Nanobody substitutions against a Bifidobacterium metallo-endopeptidase

The target was an ImmA/IrrE family metallo-endopeptidase from Bifidobacterium.

Target sequence: MGYEDLLAEALRLGVKVRERELSPGRCGCYYAPGRLIIIDETLPDFARRCTLVHELVHARHHDRGCGTTYGAKAERRARRETALRLINPTEYAIAERMYEGDSFLIAQALDVTVQVVEDYKEMLHDSVAV

Starting nanobody, numbered sequentially along the chain: EVQLVESGGGLVQPGGSLTLSCAASGFTVSNYSMAWYRQAPGKKRELVAAILRSDYTLYMDSVKGRFTISRDNAKNSVYLQMNSLRAEDTAVYYCARQYLDEKRPVSWGQGTLVTVSS

In silico complex, binder last:
Amino acid sequence: MGYEDLLAEALRLGVKVRERELSPGRCGCYYAPGRLIIIDETLPDFARRCTLVHELVHARHHDRGCGTTYGAKAERRARRETALRLINPTEYAIAERMYEGDSFLIAQALDVTVQVVEDYKEMLHDSVAV
Amino acid sequence: EVQLVESGGGLVQPGGSLTLSCAASGFTVSNYSMAWYRQAPGKKRELVAAILRSDYTLYMDSVKGRFTISRDNAKNSVYLQMNSLRAEDTAVYYCARQYLDEKRPVSWGQGTLVTVSS
């Protein structure tokens, strides 16, 4: 899933995307009143892609956050949906096997952030109950 | 119809090199993660190397630095360059297509035998 495809998704949702330098520690945000996503322009490509997917989840759900925070439930949902969109299960299984579960190495192989890998792992643990 | 045809196996001395080839038909190799597996006599089939759709490559520890997986999209083929071969590398090598969906089986080739012996 390429960054250009994600920008096209934003356009279809009526959401503007801008890249600007953000405060230290912030990768992106969704400003609901303006339907505006801001991505930190200093991020490497893979992190910008992961951040844009994350903020698009907030935009699709019309989550209300201003500046820095969303409700815990909305943020947990955004993390889960981001991991499901960005991680192919078969490629994850290959990388997980080869790197014996090392999240940093898996993230490099899958071209995502470590947080996305950790969120995917959490979902797998949650789905074990039958 | 999906087909994977391995070739390039043979008898080689320790320290030698071989290039295995996997010619694919019925699908485009760049759309899938591709892998090489091997199975020694009396052992389970094991994953040796993989190339992801992004062209990122992964290797089992015992072959890292000696083996290189690659693909040529123009020839719709996957390769395994094997250098510094050891007796423990003796096995039947299989090319595999990984599905994007866990519910579909891995497609396999027929295998090509690599024997490393003095």

All structures and effects described here came from computation, not from experiment.

1. The first design carried T57→I in the binder's CDR2, where the threonine only grazed target Y99. Predicted binding was sharply reduced, and the nanobody could no longer be placed reliably on the target. So slight a contact did not explain so large an effect.

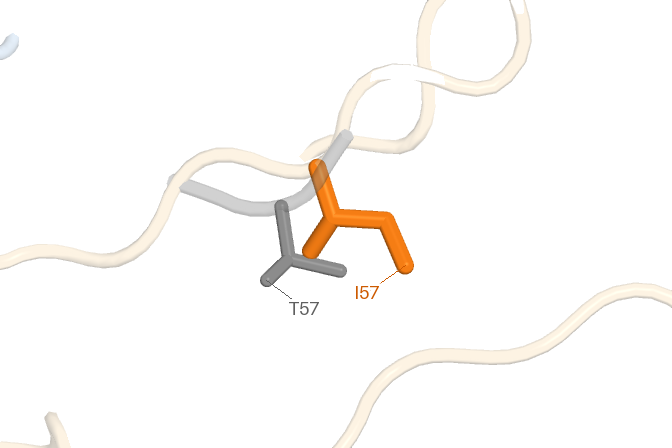
T57→I, with no target residue near enough to draw; close-ups show old side chains in gray, new ones in orange and target residues in blue. Here and below, any dashes link polar atoms that lie close in one sampled model; the text follows the consensus of the predictions, so the two can differ.

2. Again from the starting sequence, E102→F replaced a CDR3 glutamate that had no consistent contact with the target. Predicted affinity fell steeply. No dependable binding mode emerged, and the contacts offered no reason why.

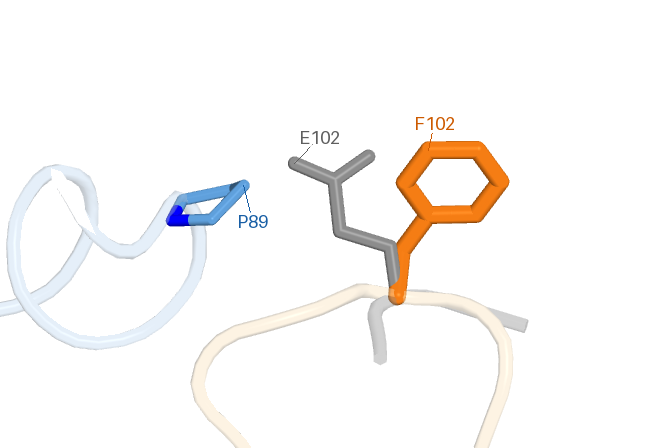
E102→F, superimposed on the earlier design's pose, with target P89.

3. Next came Y56→M + L58→I + L100→N. In CDR2, Y56 rested against target Q108 and A109, and L58 against target A95, M98 and Y99; in CDR3, L100 brushed target N88, P89 and T90. The modelled interface deteriorated badly, leaving the binder's placement uncertain. Disturbed CDR2 packing was a plausible cause, though the three effects could not be separated.

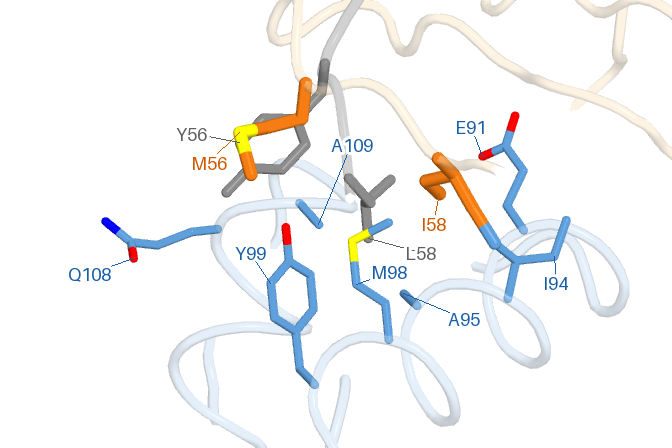
L58→I and Y56→M, with target E91, I94, A95, M98, Y99, Q108 and A109.

4. Y56→T changed only the tyrosine lying against target Q108 and A109. Predicted binding was greatly reduced, so the starting sequence remained the best design so far. No reliable complex was found, perhaps because a short, branched threonine could not cover the helical surface that the ring had reached.

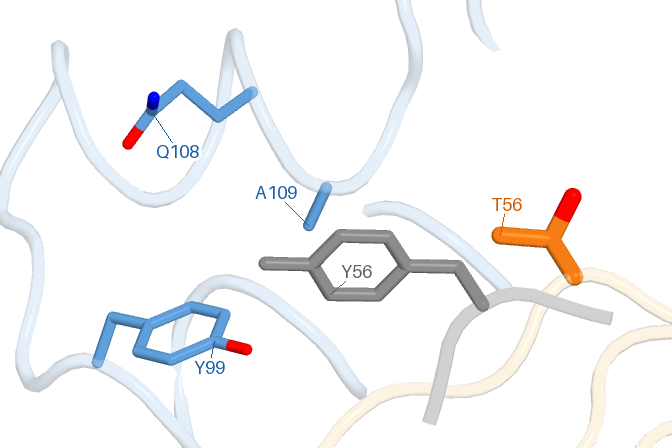
Y56→T, with target Y99, Q108 and A109.

5. L100→D put an acid in place of the CDR3 leucine that skimmed target N88, P89 and T90. Predicted affinity rose, and the substitution was carried forward. The aspartate made the same faint contacts, which left the gain unexplained, although a small polar group may have suited this spot at the start of a target helix.

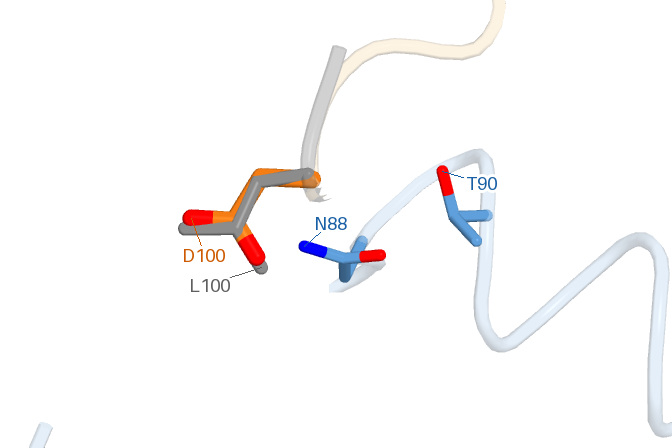
L100→D, with target N88 and T90.

6. Nearby in CDR3, Q98→Y replaced a glutamine that leaned on target T90 and I94. The modelled interface improved, making this the best design so far. Tyrosine touched the same pair, while binder E102 gained a backbone hydrogen bond to target T90 and binder K103 settled against target A93. The broad, rigid ring probably helped seat the rest of the loop.

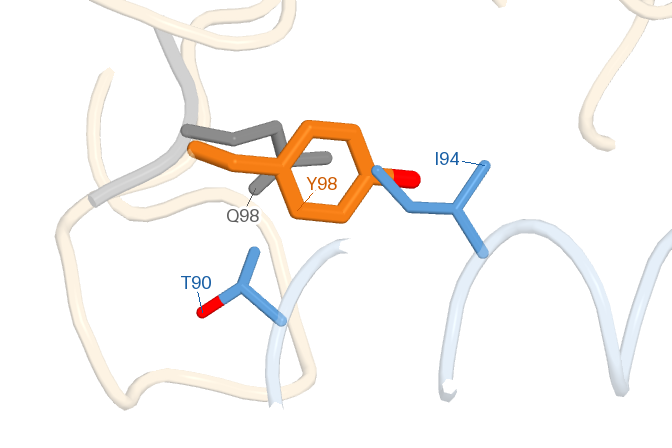
Q98→Y, with target T90 and I94.

7. Y98→L exchanged that ring on target T90 and I94 for a branched aliphatic side chain. There was a large fall in predicted affinity, and tyrosine stayed. The variant had no trustworthy bound arrangement, suggesting that hydrophobicity alone was not enough here and that shape or reach mattered.

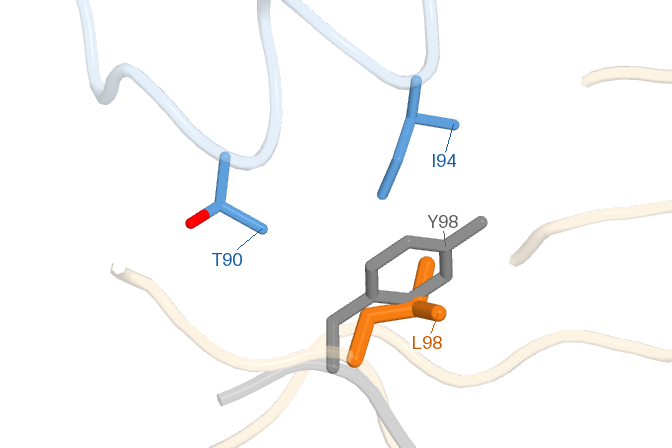
Y98→L, superimposed on the earlier design's pose, with target T90 and I94.

8. In CDR2, L52→D altered a leucine nestled against target E91 and I94. Predicted binding was severely reduced, with no convincing placement of the binder. Aspartate would be expected both to give up nonpolar contact with the isoleucine and to repel the glutamate.

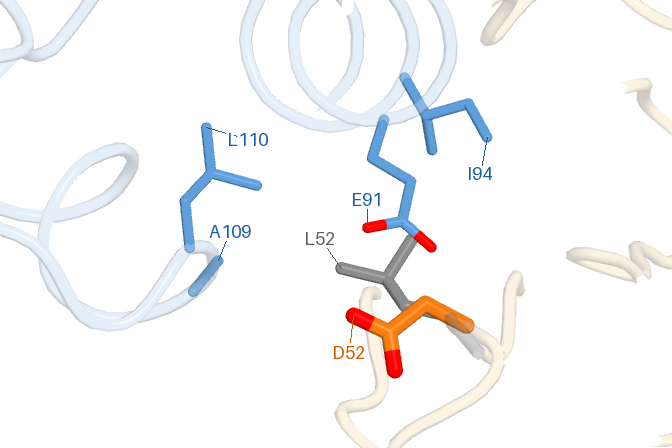
L52→D, superimposed on the earlier design's pose, with target E91, I94, A109 and L110.

9. Y99→S shrank a CDR3 residue that made a backbone hydrogen bond to target T90. Predicted binding was improved, and serine joined Y98 and D100 in the best design so far. The bond survived, and binder D100 gained backbone hydrogen bonds to target N88 and T90. Removing the bulky ring may have let the loop lie closer.

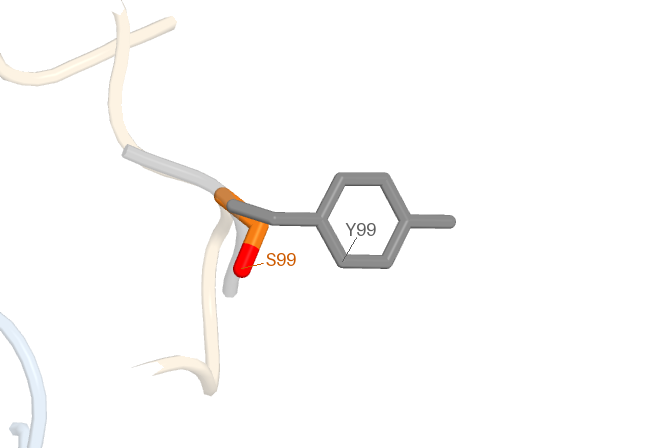
Y99→S, with no target residue near enough to draw.

10. Y56→K + Y98→F + K103→E changed the binder's tyrosine on target Q108 and A109, its tyrosine on T90 and I94, and its lysine on A93. Predicted affinity fell, and none was kept. F98 and E103 retained their partners, K56 shifted to target D111, and binder L58 reached target A109. However, target E91 lost its hydrogen bond with binder S33 and its salt bridge with binder R53, and target N88 lost its bond with binder D100. These polar losses probably contributed, but could not be assigned to one substitution.

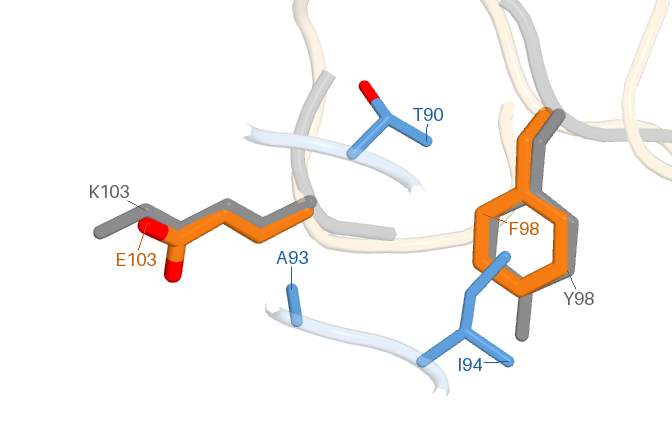
Y98→F and K103→E, with target T90, A93 and I94.

11. S99→K + D100→Y + K103→L lay wholly in CDR3. S99 had a backbone hydrogen bond to target T90, D100 had them to target N88 and T90, and K103 touched target A93. Predicted binding was essentially unchanged, and the set was not adopted. K99 kept its bond, whereas Y100 merely rested on target N88. L103 contacted target P89 and A93 and made a backbone hydrogen bond to R97, while binder L58 reached target A109. Gains and losses may have cancelled.

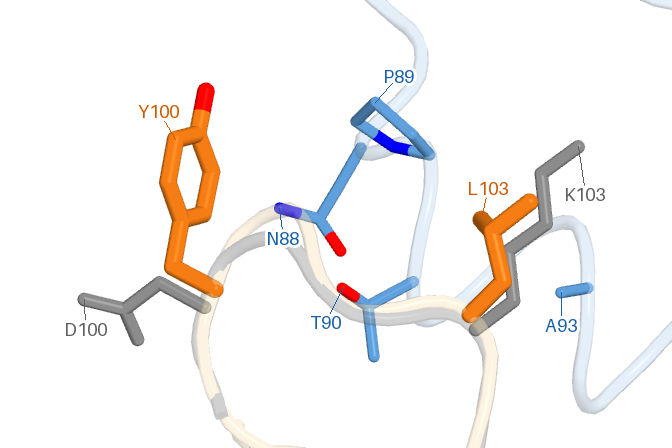
K103→L and D100→Y, with target N88, P89, T90 and A93.

12. K103→R swapped the binder's lysine on target A93 for another basic residue. Predicted affinity held about level, so lysine remained. Arginine made the same contact, consistent with a position that accepted several side chains.

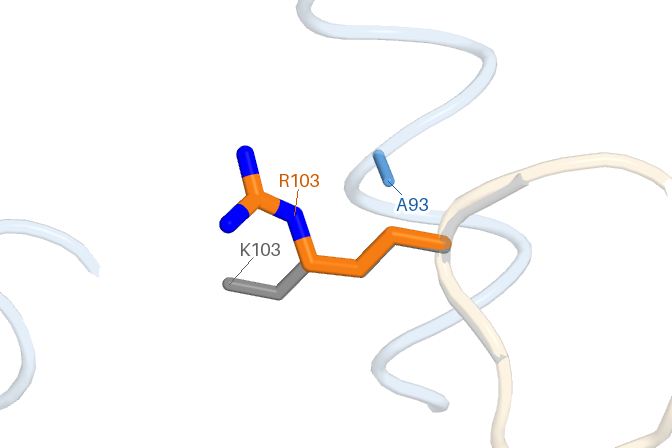
K103→R, with target A93.

13. Y98→E introduced an acid where the binder's ring covered target T90 and I94. The modelled interface deteriorated, and tyrosine was retained. Glutamate kept only the I94 contact, and backbone hydrogen bonds vanished between binder D100 and target N88, and from binder D101 and E102 to target T90. This supported the idea that the ring positioned the neighbouring loop.

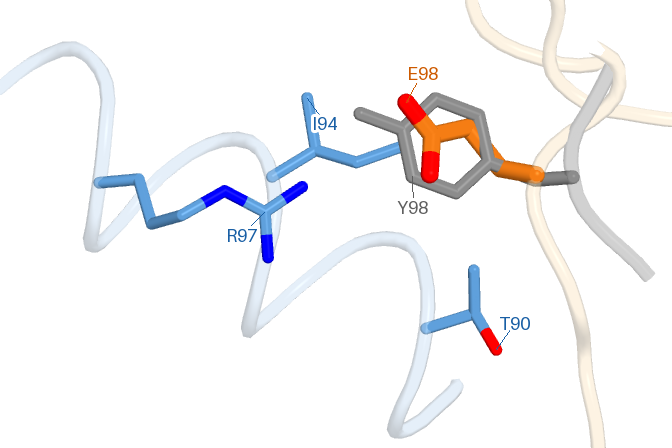
Y98→E, with target T90, I94 and R97.

14. In N31→D + Y56→K + T57→A, the CDR1 asparagine had no lasting target contact, Y56 lay on target Q108 and A109, and T57 grazed target Y99. Predicted binding was reduced, and the set was dropped. K56 formed a salt bridge with target D111 and binder L58 reached target A109, while D31 and A57 found no stable partner. Binder D100 lost its bond to target N88, and binder R104 came close to the similarly charged target R97. The new salt bridge apparently could not offset the other changes.

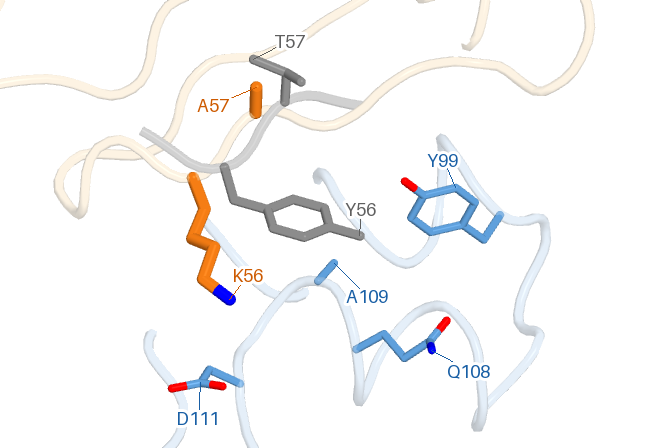
Y56→K and T57→A, with target Y99, Q108, A109 and D111.

15. S33→P + D100→L + R104→E replaced a CDR1 serine hydrogen-bonded to target E91, the aspartate with backbone bonds to target N88 and T90, and a CDR3 arginine without a regular partner. Predicted affinity rose, and all three were kept. P33 sat against target E91 and I94, L100 preserved both backbone bonds, and E104 formed a salt bridge with target R97. Binder L52 also gained contact with target A109, and binder R53 added packing against target E91. Charge pairing and fuller packing were likely contributors, though no substitution was tested alone.

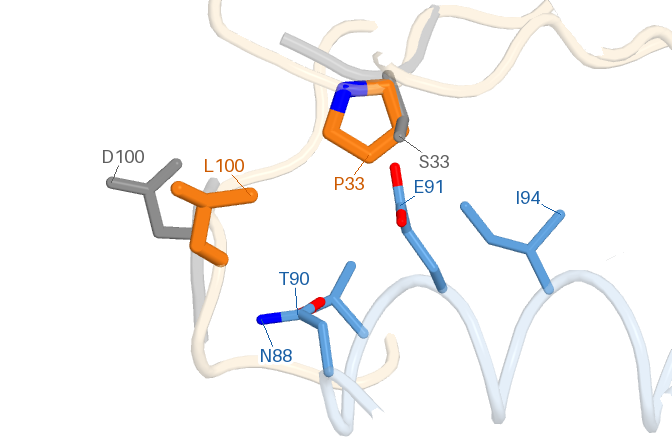
D100→L and S33→P, with target N88, T90, E91 and I94.

That design was the best overall, with predicted binding greatly improved over the start. It carried S33→P + Q98→Y + Y99→S + R104→E, position 100 having returned to leucine.

Final sequence: EVQLVESGGGLVQPGGSLTLSCAASGFTVSNYPMAWYRQAPGKKRELVAAILRSDYTLYMDSVKGRFTISRDNAKNSVYLQMNSLRAEDTAVYYCARYSLDEKEPVSWGQGTLVTVSS

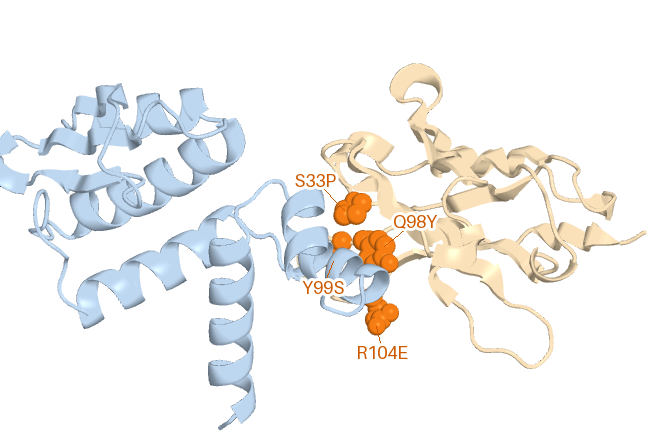
The whole final complex, with the target in pale blue, the binder in pale orange and side chains differing from the start as orange spheres.

The predictions favored a binder that covered the target's helical surface with nonpolar and aromatic side chains and paired its charges. In CDR2, that meant L52 on target E91, I94 and A109, Y56 on target Q108 and A109, and L58 on target A95, M98 and Y99. Binder P33 and framework L47 extended this packing. Target E91 was matched by the basic binder R53, and target R97 by the acidic binder E104 and a hydrogen bond from framework Y37.

In CDR3, they favored tyrosine at 98 and serine over tyrosine at 99, with residues 100 to 102 holding target T90, and 100 also N88, through backbone hydrogen bonds. Either leucine or aspartate at 100 supported those bonds, and 103 appeared tolerant. They argued against aspartate at binder position 52, threonine at 56, and leucine or glutamate at 98, and also against isoleucine at 57 and phenylalanine at 102, even though the residues these last two replaced had scarcely met the target.